Interviewer: The target is a Siphovirus-type tail component C-terminal domain-containing protein, and the binder is a 65-residue minibinder. How does the starting design sit?

Target: MITEDIPSNDLGGKVGGDFVISNLGEGYKATNFPDAKGWVGAGTKRGLPKAMTDFQITYKCIVEQKGKGAGRTAQHIYDSDGKLLASIGYENKYHDRKIGHIVVTLYNQKGDPKKIYDYQNKPIMYNLDRIVVYMRLRRVGNKFSIKTWKFDHIKDPDRRKPIDMDEKEWIDGGKFYQRPASIIAIYSAKYNGYKWMEMNGLGSFNTEILPKPKGARDVIIQKGDLVKIDMQAKSVVINEEPMLSEKSFGSNYFNVDSGYSELIIQPENVFDTTVKWQDRYL

Starting binder: RDFKDVEIKITDEETKDAYLMNIEFTDKKYGTSQFINIQLSMEFYKKLKKKGINLILELEVKYPF

Predicted complex (target, then binder):
Amino acid sequence: MITEDIPSNDLGGKVGGDFVISNLGEGYKATNFPDAKGWVGAGTKRGLPKAMTDFQITYKCIVEQKGKGAGRTAQHIYDSDGKLLASIGYENKYHDRKIGHIVVTLYNQKGDPKKIYDYQNKPIMYNLDRIVVYMRLRRVGNKFSIKTWKFDHIKDPDRRKPIDMDEKEWIDGGKFYQRPASIIAIYSAKYNGYKWMEMNGLGSFNTEILPKPKGARDVIIQKGDLVKIDMQAKSVVINEEPMLSEKSFGSNYFNVDSGYSELIIQPENVFDTTVKWQDRYL
Amino acid sequence: RDFKDVEIKITDEETKDAYLMNIEFTDKKYGTSQFINIQLSMEFYKKLKKKGINLILELEVKYPF
Repeated sequence: MITEDIPSNDLGGKVGGDFVISNLGEGYKATNFPDAKGWVGAGTKRGLPKAMTDFQITYKCIVEQKGKGAGRTAQHIYDSDGKLLASIGYENKYHDRKIGHIVVTLYNQKGDPKKIYDYQNKPIMYNLDRIVVYMRLRRVGNKFSIKTWKFDHIKDPDRRKPIDMDEKEWIDGGKFYQRPASIIAIYSAKYNGYKWMEMNGLGSFNTEILPKPKGARDVIIQKGDLVKIDMQAKSVVINEEPMLSEKSFGSNYFNVDSGYSELIIQPENVFDTTVKWQDRYL
Repeated sequence: RDFKDVEIKITDEETKDAYLMNIEFTDKKYGTSQFINIQLSMEFYKKLKKKGINLILELEVKYPF
């Protein structure tokens, strides 16, 4: 068994390599790992819009493991001093089996770890080549709430029915884990000397202030909505309402493999799409 | 439902192989975001431009994002 917490840098290991668009239909994966001993992987950090005393963060990964190997992907949360506060992620530390764990660890002001959740995959997942794992951590006052739910990505690509769900609460009675959250990072790594377990660690993020304010929404666009996009005008109408928009030159572009389709719309398998052709002079 | 607090950010780029458009929806109060990505092959995009043809995409949401 590969046994250790992530080594002492602020991303939990040696940082190197790149995040690229995943070949699994959504998200990113780590690649171009440097030749270094131990955990090595790609990482990125960003500041939150504001420091958060209460929060909810959801992390999603697609895990494809057809063989043996050790890998991990996690979201890390830091305070305003850049000190680690919490981590939530998926890991397989066993190079010889396909058994993953969902792990939540809190860190006090001195950096001492406290694992509050360690959930091993159920046997139903052992023989699946690809799973989608959702991991949610919520802090409201001294109460931490964890929810995890998982899907067979191959047999249920639309994620209609979780194959496994779990929930846990944990109370910070000593108030050691109450520092405001200010920075979030993602780290996706392999253990050098073992085969890489393919993990796509980026998905949607939700950060919210709790208790949830009146009128807060879990999603913006949901089942039953109609989104109309005028490609030339670069305008959007939702359910016949014109939307305020800001056009910019952005680094927000996502490249996808373009092999077979003239028109690709993502996320896949969410929409019934109608394409209308408009002649400018009619 | 009410979309008055929703911000939309539209960015696009012509690359060597494709025309890309990203549409980001953000709840301005709470920071929830959703994305729609659209890609046209460069060959297709150039044909549409040459002929002066615009595409209107109507996306009916069937499943959760």

Designer: Its strands pair with the target's, backbone to backbone, and nonpolar side chains cover target Ile220, Ile229, Met231 and Phe271. All structures and binding changes here are computed predictions, not measurements.

Interviewer: Would I regret ordering the binder mutation Ile56Lys?

Designer: Not really; predicted binding is about unchanged. Lysine keeps isoleucine's strand pairing with target Lys276 and adds a salt bridge to target Asp230, to no evident benefit. The starting design remains the current lead.

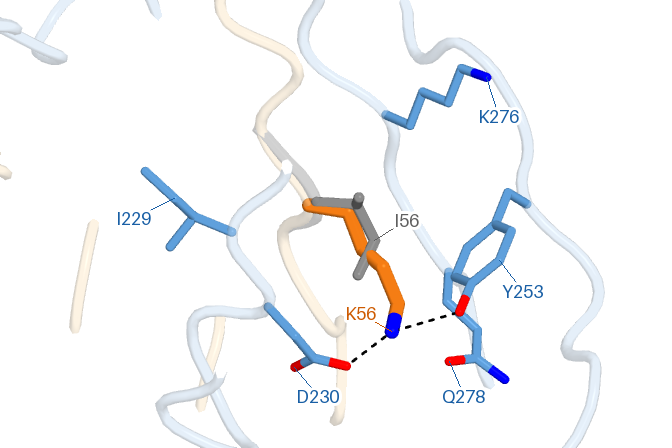
Ile56Lys near target Asp230 and Lys276, with the old side chain gray, the new one orange and target residues blue. Here and below, any dashes link polar atoms that lie close in one sampled model; the text counts only contacts that most of the models share.

Interviewer: Is the Asn37Pro candidate a better binder than the current lead?

Designer: Yes, it's predicted to be better. Asparagine offers only a backbone hydrogen bond with target Gln266. Proline keeps that and nestles against target Ile21 and Tyr28, probably helped by its rigid ring. This becomes the current lead.

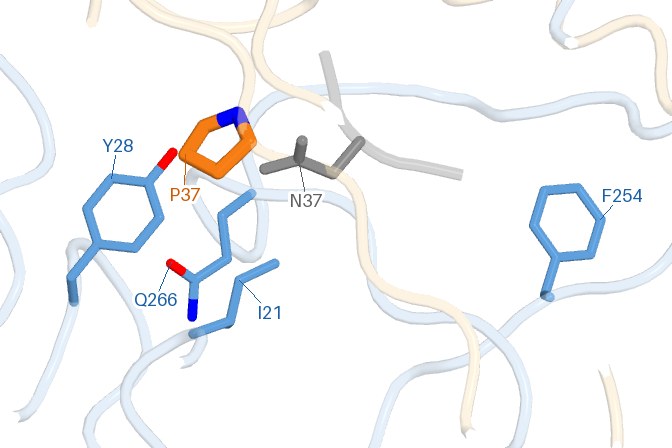
Asn37Pro with target Ile21, Tyr28 and Gln266.

Interviewer: Do Phe3Trp, Phe25His and Gln39Arg together reduce affinity?

Designer: Yes, predicted affinity falls sharply. Binder position 3 loses target Ile220, the more polar His25 loses target Val236 and Ile238, and Arg39 gives up glutamine's hydrogen bond to target Ile21. Thinner nonpolar packing may matter, but the mutations can't be judged separately.

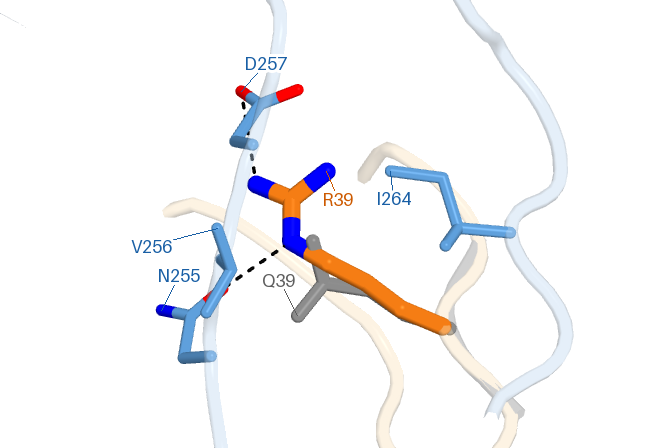
Gln39Arg near target Val256 and Ile264.

Interviewer: Before Leu20Phe goes on the order sheet, does it hurt binding?

Designer: Yes, modelled binding suffers. In the current lead, leucine rests on target Val20, whereas phenylalanine finds no lasting contact. The larger ring may fit poorly.

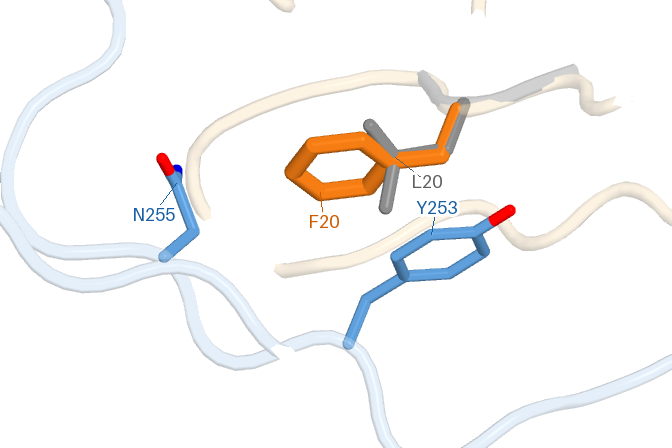
Leu20Phe near target Tyr253 and Asn255.

Interviewer: Would Pro37Ile bind better or worse than the current lead?

Designer: Worse, by prediction. The backbone bond with target Gln266 survives, but proline's packing on target Ile21 and Tyr28 goes. Being nonpolar is apparently not enough here.

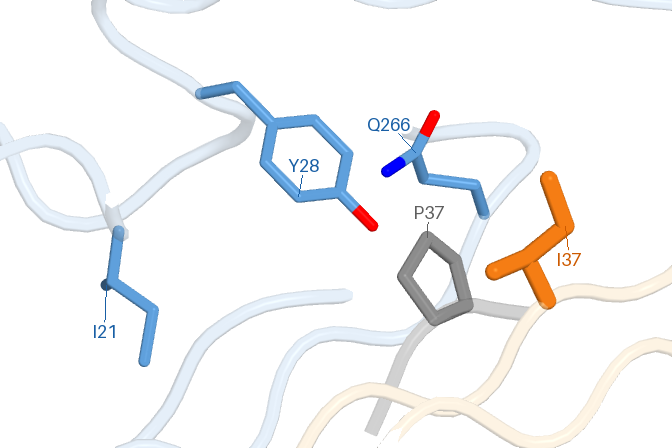
Pro37Ile with target Ile21, Tyr28 and Gln266.

Interviewer: Would Pro64Asp bind more weakly or more strongly?

Designer: More strongly, the model suggests. Proline only grazes target Val270, while aspartate hydrogen-bonds to the backbone of target Lys223, possibly securing the binder's tail. Binder Glu58 also trades its salt bridge with target Lys276 for contacts with target Leu226, Pro242 and Met243. This is now the current lead.

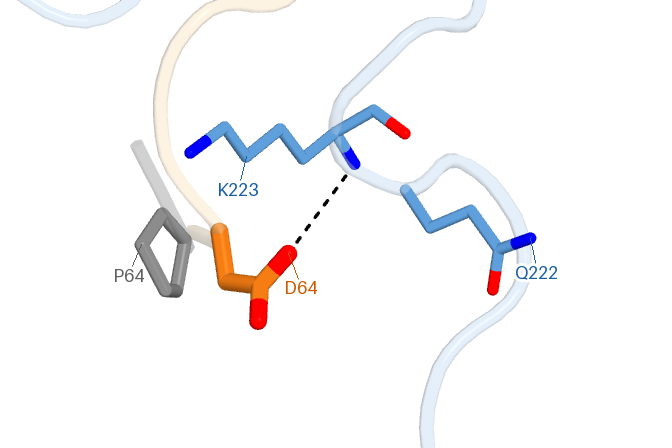
Pro64Asp beside target Gln222 and Lys223.

Interviewer: Would I regret ordering Pro37Asn, Glu43Lys and Glu58Ile together?

Designer: Probably; predicted binding gets worse. Ile58 keeps target Leu226 but loses Pro242 and glutamate's hydrogen bond to Met243, which its side chain cannot make. Asn37 retains proline's partners and hydrogen-bonds to target Tyr28, and binder position 43 has no stable contact either way. No one mutation can be blamed.

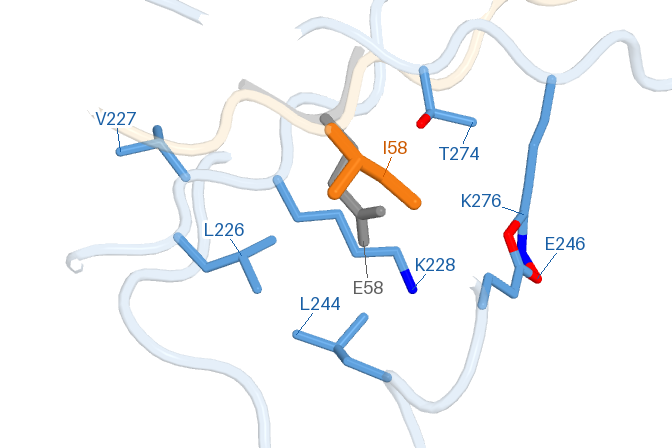
Glu58Ile near target Leu226, Lys228 and Thr274.

Interviewer: Is the Asp12Glu candidate a better binder than the current lead?

Designer: No, it's predicted to be poorer. Both acids form a salt bridge with target Lys234, so the local contacts don't explain it. Elsewhere, binder Tyr19 loses target Met231 and binder Leu57 loses target Ile229, perhaps reflecting a small shift.

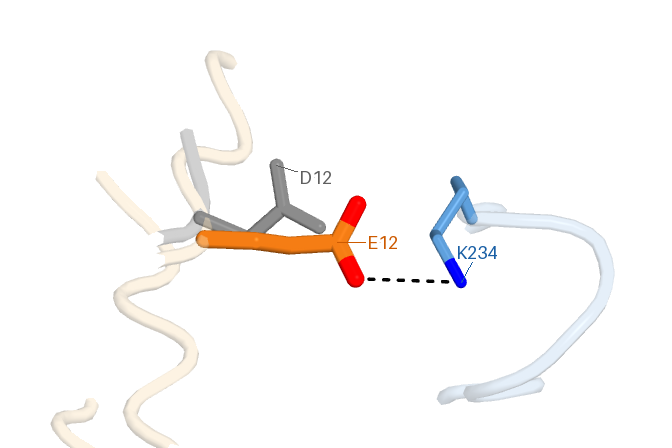
Asp12Glu beside target Lys234.

Interviewer: Does Lys16Glu reduce affinity?

Designer: Yes, it lowers the computed affinity. Lysine leans on target Asn32, but glutamate has no steady partner, and neighbouring binder Thr15 and Asp17 lose contacts too. Reversing the charge may unsettle this loop near the target's acidic Asp18.

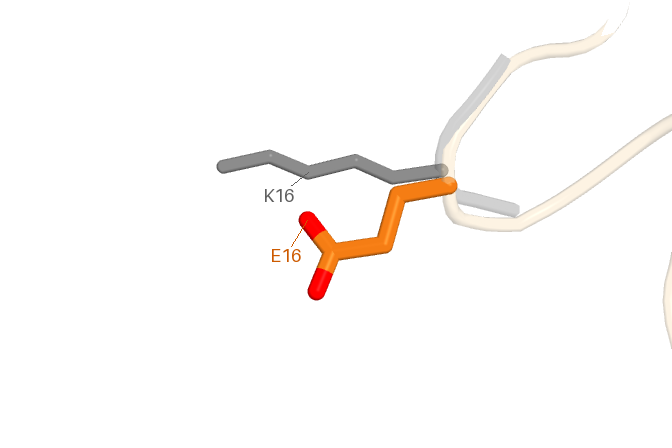
Lys16Glu, with no target residue close enough to be drawn.

Interviewer: Before I order Lys16Gly, Ile53Leu and Ile56Val together, do they hurt binding?

Designer: Yes, predicted binding suffers badly. Gly16 swaps packing on target Asn32 for a backbone bond to Asp18, Leu53 still touches target Trp277, and the shorter Val56 no longer reaches target Met243. Loop flexibility and reduced packing could both contribute.

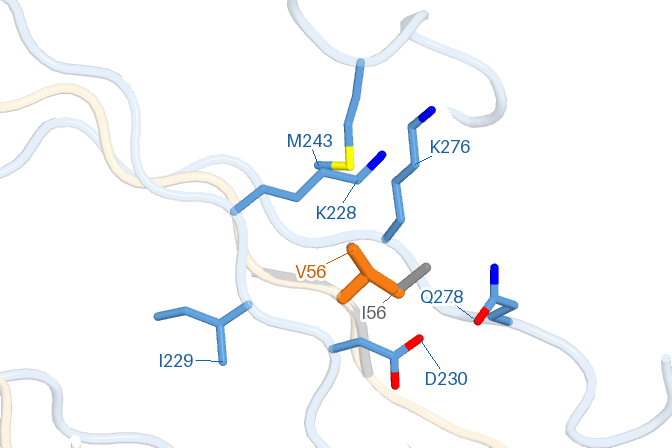
Ile56Val among target Lys228, Asp230, Met243 and Gln278.

Interviewer: Would a candidate with Lys29Glu, Gly31Ala and Lys51Arg bind better or worse?

Designer: Better, in the prediction. Glu29 stays against target Pro213 and gains a salt bridge with target Lys50, which lysine would tend to repel. Ala31 keeps the backbone bond to target Thr207 and adds a methyl against Ile209. Arg51 just brushes target Asp279 and Tyr281, where lysine had no steady contact. The credit can't be divided, and all three enter the current lead.

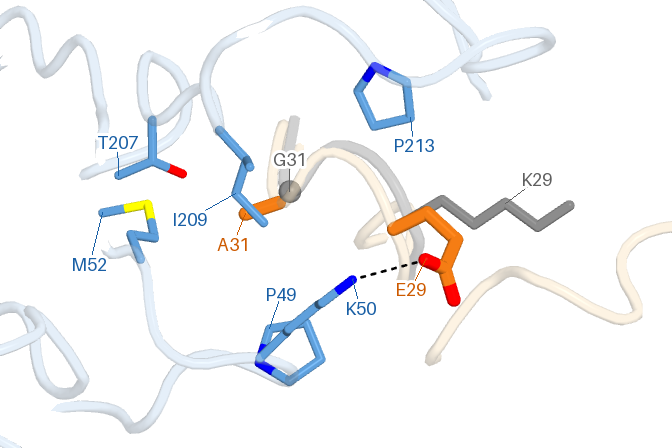
Gly31Ala and Lys29Glu with target Lys50, Thr207, Ile209 and Pro213.

Interviewer: With Glu7Ser, Phe35Leu and Glu60Arg, is binding weaker or stronger?

Designer: Much weaker, the model expects. Arg60 removes a like-charge pairing with target Asp272 and hydrogen-bonds to target Gly224. However, Leu35 trades phenylalanine's packing on target Arg46 and Phe205 for Tyr28, and Ser7 loses a faint touch on target Pro49. The missing aromatic ring is a plausible but unproven cause.

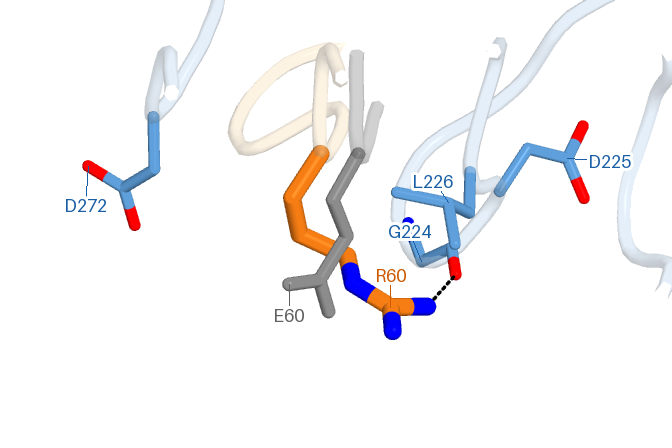
Glu60Arg near target Gly224, Leu226 and Asp272.

Interviewer: Would I regret ordering Met21Gln, Asp27Tyr and Gln39Trp together?

Designer: Probably; predicted binding is far worse. In the current lead, binder Met21 lies against target Met231, while Asp27 and Gln39 hydrogen-bond to the backbones of target Arg217 and Ile21. The candidate can't be placed reliably, so its contacts offer no explanation.

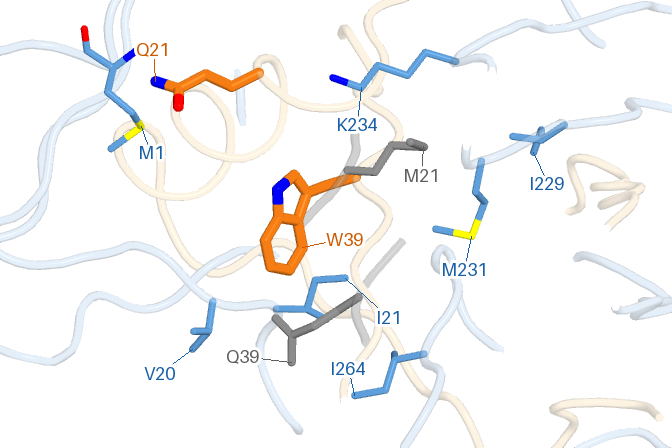
Gln39Trp and Met21Gln, overlaid on the earlier design's pose, near target Ile21, Met231 and Ile264.

Interviewer: Do Asp12Tyr, Phe44Asn and Lys62Ile make a better binder than the current lead?

Designer: No, a much poorer one by prediction. Tyr12 and Ile62 gain packing but forfeit salt bridges with target Lys234 and Asp272, respectively. The small, polar Asn44 leaves target Phe254 and scarcely reaches Glu262. The new contacts apparently can't offset the combined losses.

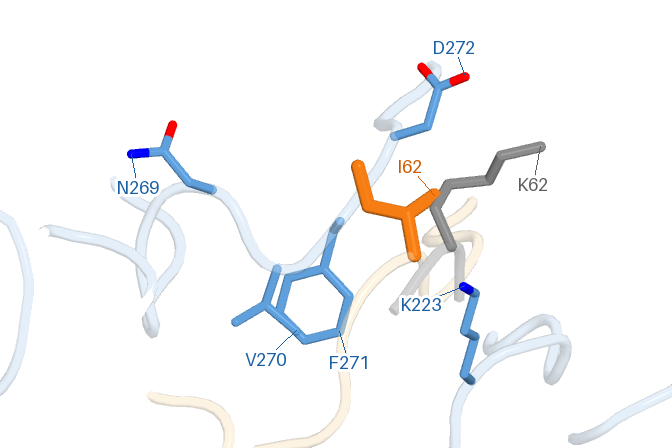
Lys62Ile near target Val270, Phe271 and Asp272.

Interviewer: Do Leu20Ile, Ala31Glu and Leu48Ser reduce affinity?

Designer: Yes, predicted affinity drops greatly. Ile20 exchanges target Tyr28 for Val20, and Ser48 loses leucine's contact with target Phe254. Glu31 puts a charge against the target's nonpolar Ile209 and loses the backbone bond to Thr207. Any of these could contribute.

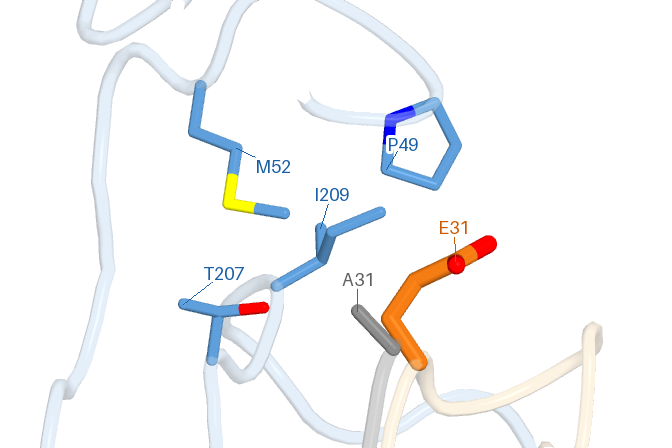
Ala31Glu near target Thr207 and Ile209.

Interviewer: Before Phe3Asp goes on the order sheet, does it hurt binding?

Designer: Yes, modelled binding suffers severely. Phenylalanine covers target Ile220, Ile221 and Ile238, and aspartate holds on to none of them. A short, charged side chain seems ill suited to this greasy patch.

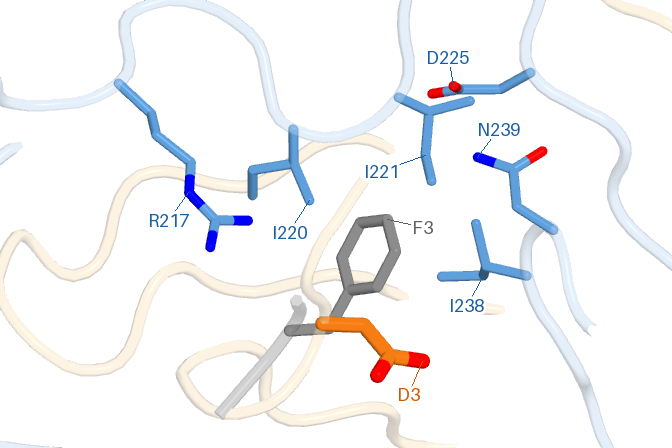
Phe3Asp near target Ile220, Ile221 and Ile238.

Interviewer: Would Pro37Asn alone bind better or worse than the current lead?

Designer: Far worse, by prediction. Asparagine keeps target Ile21 and the backbone bond with Gln266, but loses packing on Tyr28 and Gln266. Since the earlier Asn37 candidate keeps that packing and still falls behind, proline's rigidity may matter beyond its contacts.

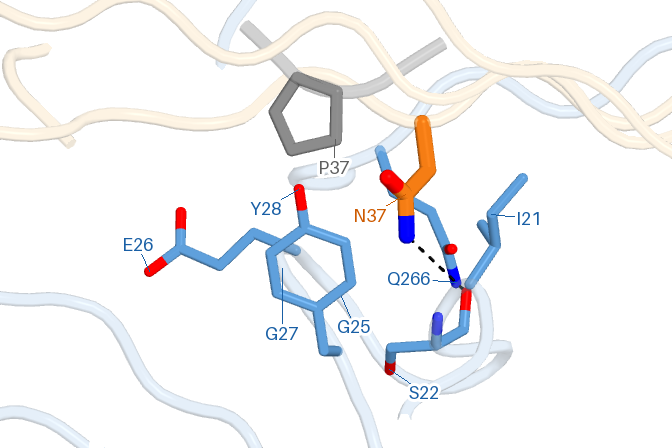
Pro37Asn with target Ile21, Tyr28 and Gln266.

Interviewer: Which design comes out best overall?

Designer: The one carrying Lys29Glu, Gly31Ala, Asn37Pro, Lys51Arg and Pro64Asp. It's predicted to bind far better than the start, with a confidently modelled interface.

Final binder: RDFKDVEIKITDEETKDAYLMNIEFTDKEYATSQFIPIQLSMEFYKKLKKRGINLILELEVKYDF

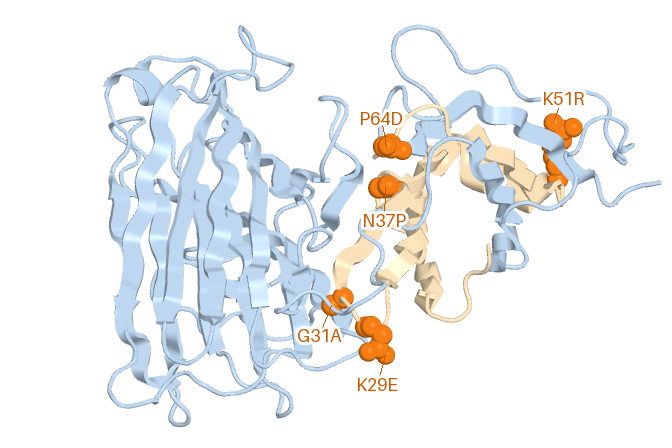
The final complex, with the target pale blue, the binder pale orange and side chains that differ from the start as orange spheres.

Interviewer: So what does this target want from a binder?

Designer: The predictions favor keeping the strand pairing along binder residues 54 to 62, with nonpolar Leu55, Leu57 and Leu59 over target Met231, Ile229 and Phe271. Single mutations support Phe3 on the target's isoleucine patch, rigid Pro37 against target Ile21 and Tyr28, and Asp64 bonding to target Lys223. They also support keeping binder Asp12, Lys16 and Leu20.

Less certainly, since these change only in groups, they favor aromatic rings at binder positions 25, 35 and 44, an acid at 29 facing target Lys50, and a small side chain at 31. They argue against a negative charge at binder positions 3 or 16, a bulky ring at 20, replacing Pro37, and assuming that an extra salt bridge must help.